# Side-chain changes in a nanobody against a YciI family protein

The target is a YciI family protein from Corynebacterium massiliense: MTYFVVSYSYRADNPRLDALLSQHDAYVRELASAGHIVAAGPLTDSAGGTLIIVKLPADTSAADTPAGVLELLADDPLIKAGVVTQRCVRRWEPAQL

The starting nanobody: QVQLQESGGGLVQAGGSLRLSCAASGRTSDIGVIGWFRQAPGKEREFVATVLWSTGDTVYADFVKGRFTLSRDNAKNMVYLQMNSLKPEDTAVYYCGALDSKRYYDRARFKFYWGQGTQVTVSS

Here is the predicted structure of the unmutated complex.
Amino acid sequence: MTYFVVSYSYRADNPRLDALLSQHDAYVRELASAGHIVAAGPLTDSAGGTLIIVKLPADTSAADTPAGVLELLADDPLIKAGVVTQRCVRRWEPAQL
Amino acid sequence: QVQLQESGGGLVQAGGSLRLSCAASGRTSDIGVIGWFRQAPGKEREFVATVLWSTGDTVYADFVKGRFTLSRDNAKNMVYLQMNSLKPEDTAVYYCGALDSKRYYDRARFKFYWGQGTQVTVSS
């Protein structure tokens, strides 16, 4: 498995954000049930946003890259509504604890 | 199936610019993400930049942020990579790649479509 840390920032002035976050939560739960989400949740400091830990199969030629992450999250209600202002996708190697 | 054809590669001096183009044809309605990868001699193919076909959202590799800009023209089925401030380490074959919009993560592997590649050479 190849892991990625994904973070979103939002438009501060979008009046639909709370409803979109509820729809996002449902979407993430579906992906977690499919085995693609390790953990997800809001960032609760003043900067806000959300964090999503994604895992992808490691033996796909180019799909275990940020391209595969973008496709996995393509139907995220936050992405589709255009409220995400910045997205960071970083490869991550989890330590066994 | 989706066919991809790159163009716009060539020789350029360090600090120069190039624009790469990728023409998509065939079942282009199946494209989920499309973008650019590169492979230098003796190295693995590496991610450069992609765009979500439906929304225009983009993701860039850290090493190219601020220097390369990816854009799309859905009406023409074209994707472009504007590469500025080129460095000798950017020398590689650049491949256009597209990933199917199907949810392969449920029961199937990702299927990538690749172009033939275009050579970019940056001289010092």
């Amino acid at each position: 498995m190849t892991y990625f840390v994904v973070s979103y920032s939002y438009r501060a002035d979008n009046p639909r954000l709370d409803a979109l976050l509820s729809q996002h939560d449902a979407y993430v739960r579906e992906l977690a049930s499919a085995g693609h989400i390790v953990a997800a949740g809001p960032l609760t400091d003043s900067a806000g946003g959300t964090l999503i830990i994604v895992k992808l199969p490691a033996d796909t030629s180019a799909a275990d890259t940020p391209a595969g992450v973008l496709e996995l999250l393509a139907d995220d209600p936050l992405i589709k509504a255009g409220v995400v202002t910045q997205r960071c996708v970083r490869r991550w190697e989890p330590a066994q604890l | 199936q989706v066919q991809l054809q790159e163009s716009g590669g060539g020789l350029v001096q360090a600090g120069g610019s190039l624009r790469l183009s990728c023409a998509a044809s065939g079942r282009t309605s199946d494209i989920g993400v499309i973008g650019w990868f590169r492979q230098a001699p003796g190295k693995e193919r590496e991610f450069v930049a992609t765009v979500l076909w439906s929304t225009g959202d983009t993701v860039y590799a850290d090493f190219v942020k601020g220097r390369f800009t990816l854009s799309r023209d859905n009406a023409k089925n074209m994707v472009y990579l504007q590469m500025n401030s080129l460095k000798p380490e950017d020398t590689a074959v650049y491949y256009c790649g597209a990933l199917d919009s199907k949810r392969y993560y449920d029961r199937a592997r990702f299927k990538f479509y690749w172009g033939q590649g275009t050579q970019v050479t940056v001289s010092s």

Numbering runs sequentially along each chain and follows no antibody scheme. Every structure and outcome here is computed, and none is measured.

The site centres on a target helix carrying P66, A67, L70, E71 and A74, covered by the nanobody's V33, F47, T50, L52, V59 and L99. The preceding target loop, with A62, A63 and T65, meets aromatic side chains from the framework (F37, F47, W114) and CDR3 (F110, F112). Nanobody D57 forms a salt bridge with R87 on a target strand.

## V33I, S101A, Y105F and F110E

With V33I in CDR1 and S101A, Y105F and F110E in CDR3, the mutant ranks far worse than the start and cannot be placed reliably on the target. Originally, V33 lies on target A67, L70 and E71, and F110 on target A63, while S101 and Y105 contribute little contact. Crowding at 33 or a carboxylate at 110 could be responsible.

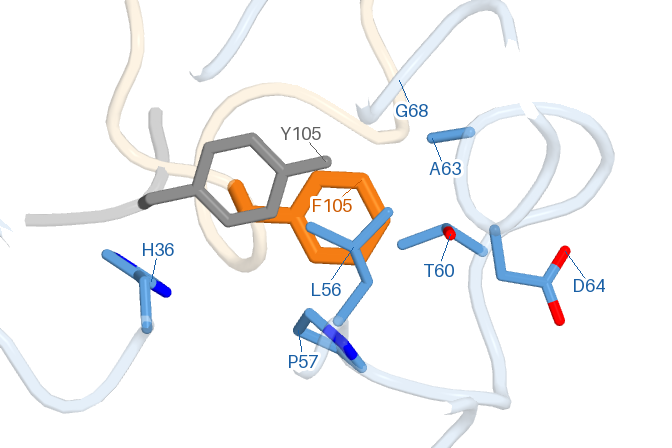
Y105F laid onto the earlier pose, with the old side chain gray, the new one orange, and target residues including L56, P57 and A63 blue. Throughout, dashed lines are the polar contacts of just the one model drawn; a bond that most other predictions lack is treated as absent in the text.

## L99K

L99K, in CDR3, is expected to reduce affinity greatly. The leucine rests against target E71, so lysine might seem a natural partner, yet no convincing complex forms. Probably this position needs nonpolar packing and cannot accommodate a partly buried charge.

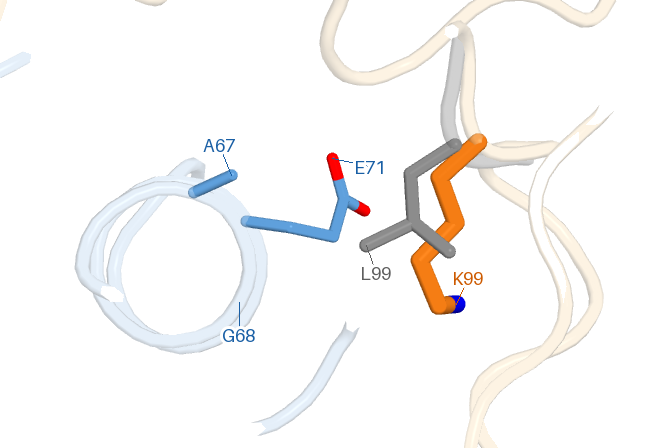
L99K on the earlier pose, beside target A67, G68 and E71.

## L52K, T55N, D57E and Y105A

Predicted binding is sharply reduced by L52K, T55N and D57E in CDR2 plus Y105A, and the binding mode becomes uncertain. T55 and Y105 have no persistent contacts to lose. The likelier causes are a charge where L52 covers target L70 and A74, or a longer acid disturbing the bridge from D57 to target R87.

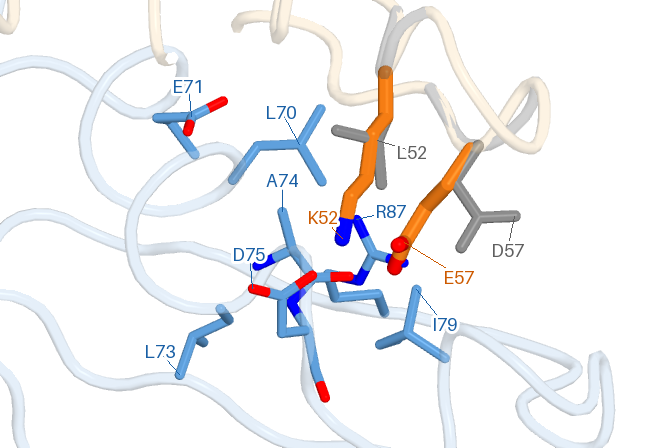
L52K and D57E on the earlier pose, with target L70, A74 and R87.

## L52M, T55I, F110T and F112V

The mutant combining L52M, T55I, F110T and F112V ranks far worse and has no dependable pose. It removes both CDR3 rings from the target's A62–A63 loop and alters the side chain over target L70 and A74. These effects cannot be separated here.

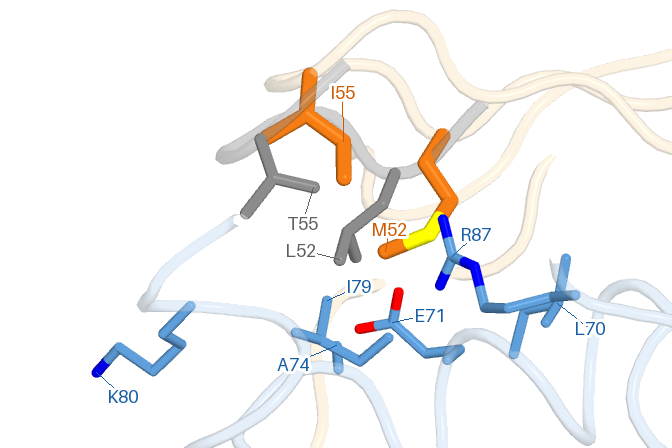
L52M and T55I near target L70, A74 and I79.

## F112V

F112V alone ranks better and becomes the best design so far. Phenylalanine touches target A62 and A63, whereas valine keeps only A62. Elsewhere, nanobody V59 gains target R87 and nanobody F47 loses target T65. The contacts offer no clear explanation, though a smaller side chain may let the surfaces settle together more easily.

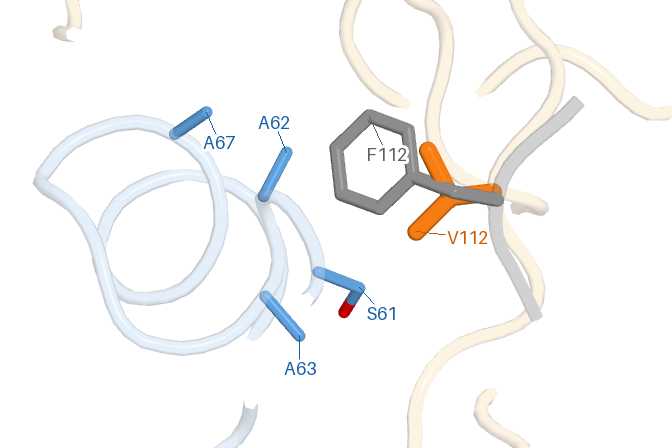
F112V beside target S61, A62 and A63.

## L99I, D100K, S101K and F110L

Adding L99I, D100K, S101K and F110L improves predicted binding, and all four CDR3 changes are carried forward. I99 reaches target A67 and E71, where leucine in the F112V design reaches only A67. L110 keeps just target G68 from a patch that had included A63, E71 and L72.

Both new lysines only graze target E71, like their predecessors, but nanobody K102 gains a backbone hydrogen bond to it. Extra positive charge may suit this acidic surface, although no single change can take the credit.

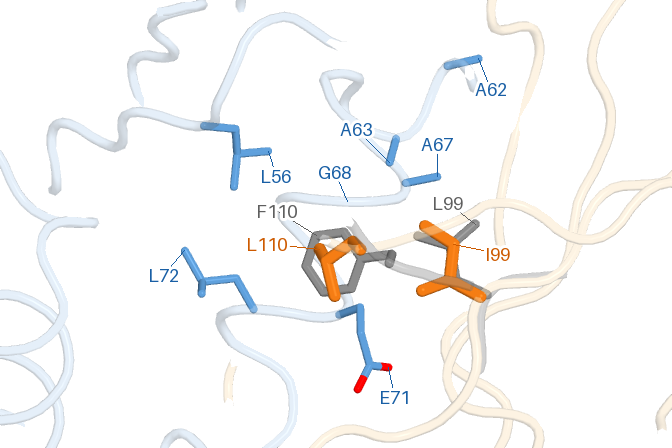
F110L and L99I with target A63, A67, G68 and E71.

## L52F and I99V

Together, L52F and I99V are expected to reduce affinity substantially. Each extends its contacts, F52 to target R87 and V99 to target G68. However, nanobody V33 loses target L70, and framework F37 and F47 lose target A62 and T65, respectively. The local gains may come at the cost of how the whole domain sits.

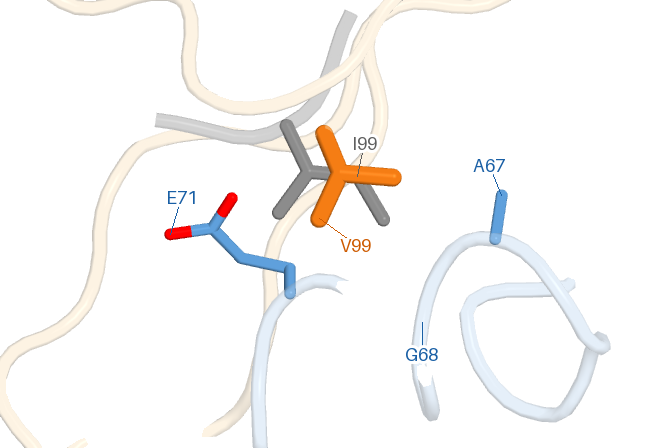
I99V against target A67, G68 and E71.

## L110Y and V112L

With L110Y and V112L, predicted binding is essentially unchanged, and neither is kept. Y110 lies against target A63 and E71 and hydrogen-bonds to the backbone of target G68, which leucine simply touched. L112 trades target A62 for S61 while retaining A63. This region seems to allow alternative packing.

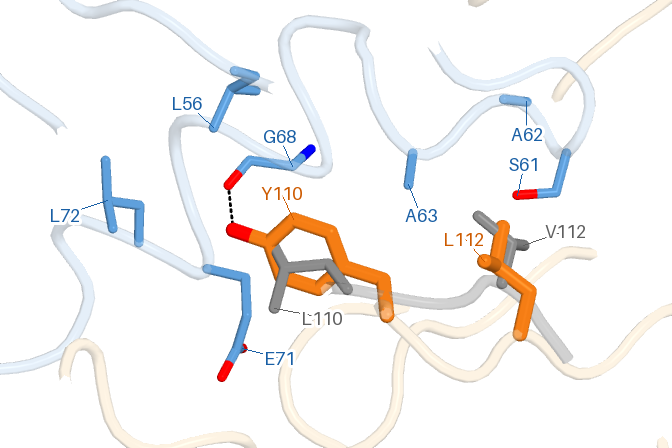
L110Y and V112L with target S61, A63, G68 and E71.

## G32N and T50R

The G32N and T50R mutant ranks far worse, with no reliable placement. G32 only brushes target E71, but T50 sits on target A67 and L70. A long, charged arginine probably fits that nonpolar spot poorly, though losing glycine could also strain CDR1.

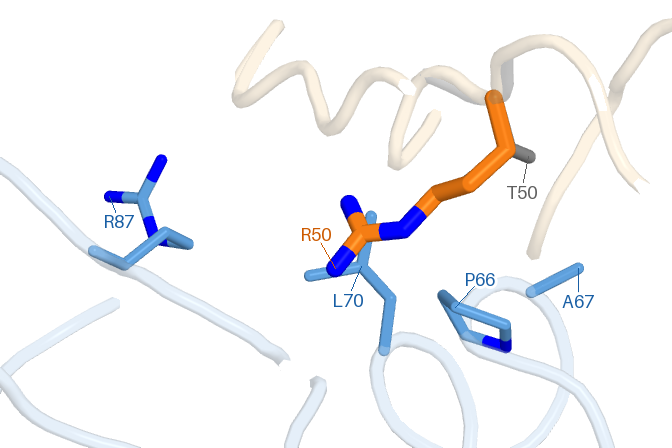
T50R on the earlier pose, near target P66, A67 and L70.

## V33Y

V33Y by itself greatly reduces predicted binding. Valine nestles against target A67, L70 and E71, and with tyrosine no well-defined complex emerges. The centre of the interface apparently lacks room for a ring here.

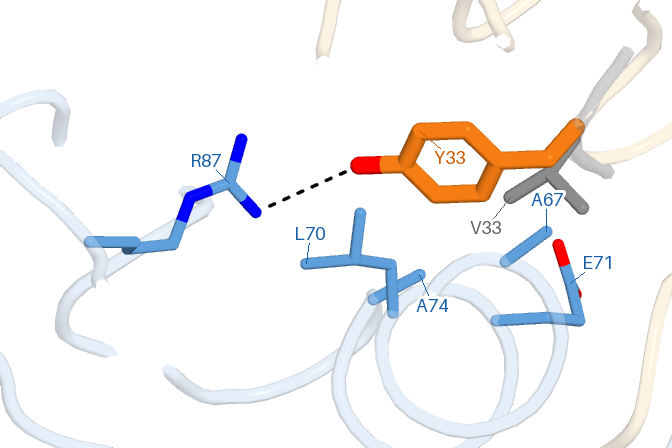
V33Y with target A67, L70 and E71.

## T50M and V112Q

A large reduction in affinity is expected from T50M with V112Q, and the pose is uncertain. T50 contacts target A67 and L70, and V112 target A62 and A63. Both compact, branched residues give way to longer ones, and either might hold the surfaces apart.

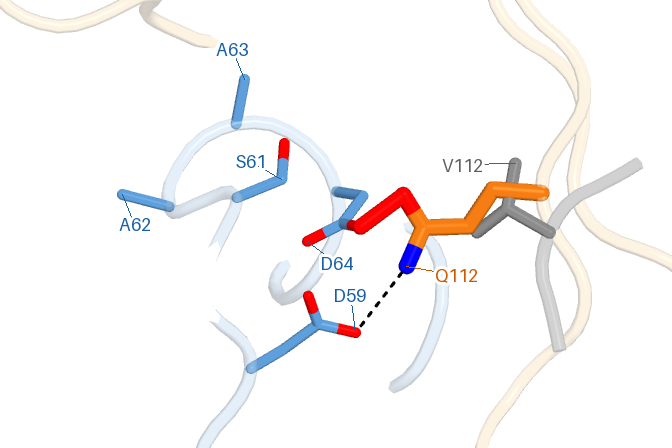
V112Q beside target S61, A62 and A63.

## I99N, Y104H, Y105R and R109F

Changing CDR3 by I99N, Y104H, Y105R and R109F gives a mutant that ranks far worse and lacks a credible pose. Beforehand, I99 lies on target A67 and E71, and Y104 on target E30 and L31, while the other two hardly engage. A polar residue at 99 is a plausible cause, consistent with L99K.

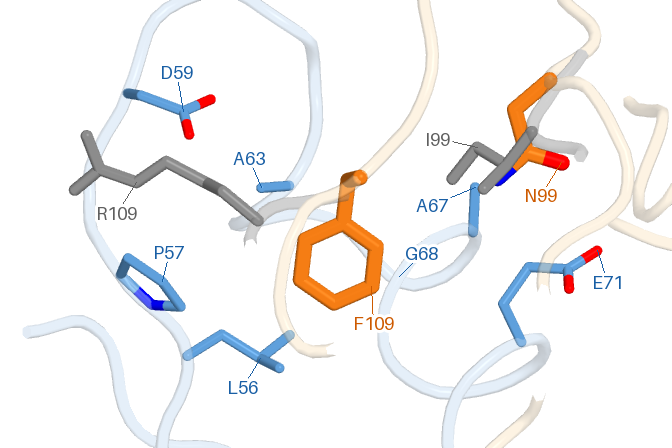
I99N and R109F with target P57, D59, A67 and E71.

## R109K

R109K leaves predicted binding about unchanged and is not retained. Arginine skims target D59, whereas lysine leans on target P57. Either basic residue seems acceptable at this lightly engaged CDR3 position.

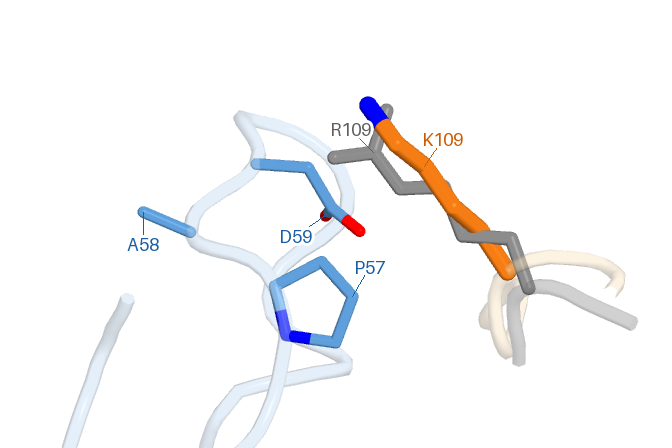
R109K near target P57, A58 and D59.

## V59W and V112F

The mutant carrying V59W and V112F ranks far worse and cannot be positioned with confidence. V59 touches target L70, R87 and V89, and V112 target A62 and A63. Restoring phenylalanine undoes an earlier gain, and tryptophan may add crowding in CDR2.

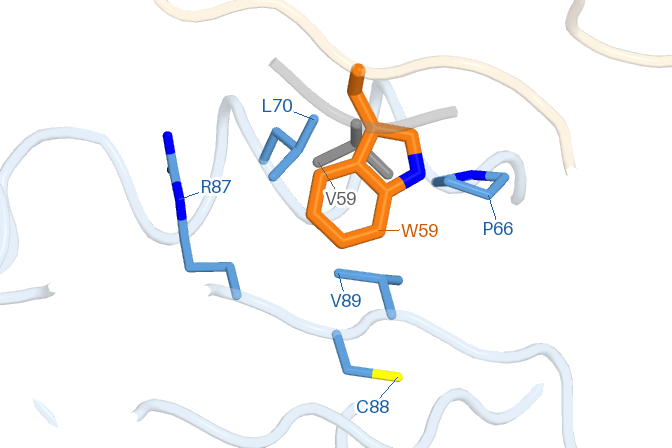
V59W with target L70, R87 and V89.

## D106N and A108V

D106N with A108V is expected to enhance affinity, giving the new best design so far. Neither original CDR3 residue holds a steady contact. Now V108 rests on target A34 and H36 and makes a backbone hydrogen bond to H36, while N106 lightly touches target A34.

The pose shifts as well. Nanobody K101 hydrogen-bonds to target Y27 and takes over from K102 in making a backbone hydrogen bond to target E71, while nanobody V59 leaves target R87 and V89. A broader CDR3 grip may explain the gain, but the two changes are not tested separately.

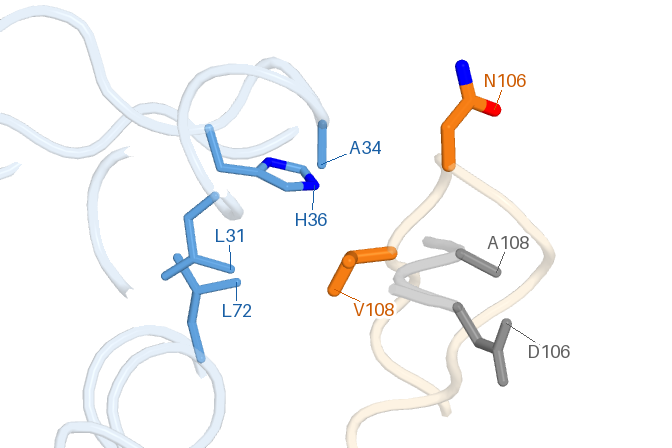
A108V and D106N near target A34 and H36, with the old binder laid onto the new pose.

## K100Y and V112K

Predicted binding is strongly reduced by K100Y and V112K. Position 100 still only grazes target E71. K112 keeps valine's contacts, now target S61 and A63, and adds a salt bridge to target D59 and a hydrogen bond to S61. Meanwhile, nanobody D57 loses packing against target R87, and L110 against target E71. The new polar bonds may not repay those losses, and removing the charge at 100 could also matter.

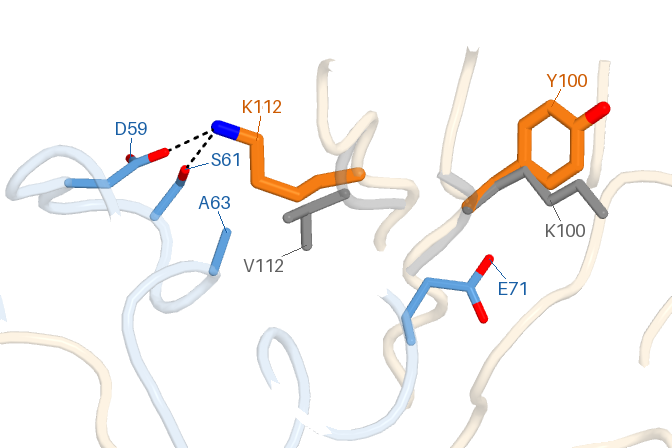
V112K and K100Y with target D59, S61, A63 and E71.

## V112F

On its own, V112F ranks far worse. The ring meets target A62 and A63 instead of S61 and A63. Further away, nanobody V33 loses target A67, V59 trades target L70 for P66, and K101 loses its hydrogen bond to the target L72 backbone. Bulk at 112 appears to disturb the fit along the helix.

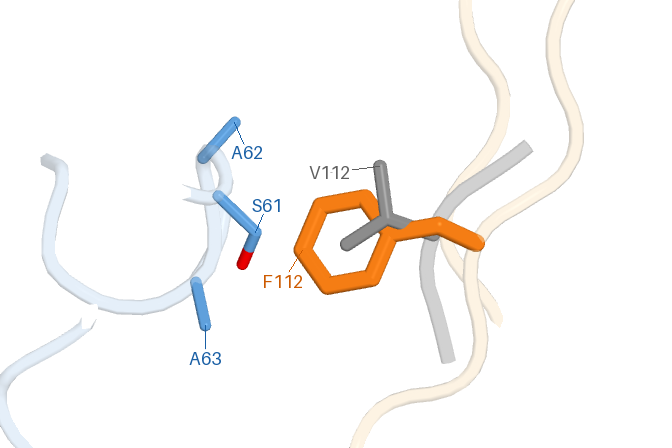
V112F beside target S61, A62 and A63.

## V51I

The V51I mutant ranks about the same, so valine stays. Either residue at this CDR2 position scarcely reaches target L70, which probably explains the indifference.

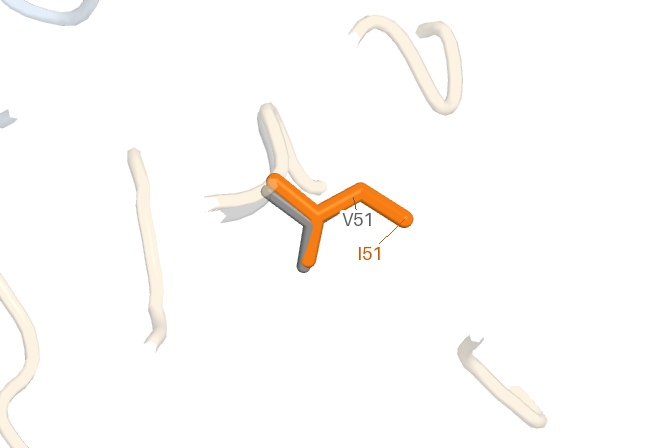
V51I, with no target residue close enough to be drawn.

## The resulting design and the target's preferences

The best design overall carries L99I, D100K, S101K, D106N, A108V, F110L and F112V: QVQLQESGGGLVQAGGSLRLSCAASGRTSDIGVIGWFRQAPGKEREFVATVLWSTGDTVYADFVKGRFTLSRDNAKNMVYLQMNSLKPEDTAVYYCGAIKKKRYYNRVRLKVYWGQGTQVTVSS

It ranks far better than the start, and its interface is predicted with confidence.

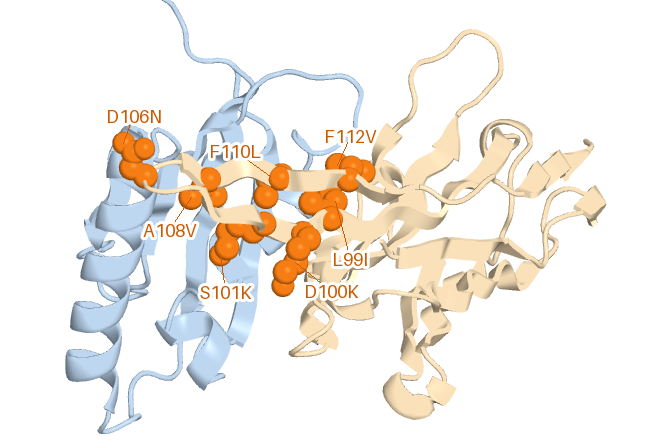
The whole final complex, with the target pale blue, the nanobody pale orange, and side chains that differ from the start as orange spheres.

The predictions favor compact, largely nonpolar side chains over target A67, L70, E71 and A74, supplied by nanobody V33, T50, L52, V59 and I99. Around them, framework F37, F47 and W114 cover the target's A62–A67 stretch, and nanobody D57 pairs with target R87.

In CDR3, they favor a small residue such as valine at 112. Leucine serves at 110, with tyrosine tolerated alongside L112. V108 extends the interface to target A34 and H36. Basic residues meet the acidic patch: K101 bonds to target Y27 and D75, and the unchanged R103 bridges target E30 and D75.

The clearest things to avoid, each shown by a single change, are tyrosine at 33, lysine at 99 and phenylalanine at 112. Larger or charged replacements at 50, 52 and 59 also look unfavorable, though they appear only in combinations. Added local contacts can accompany much weaker predicted binding, so judge each change by whether the packing on the central helix survives.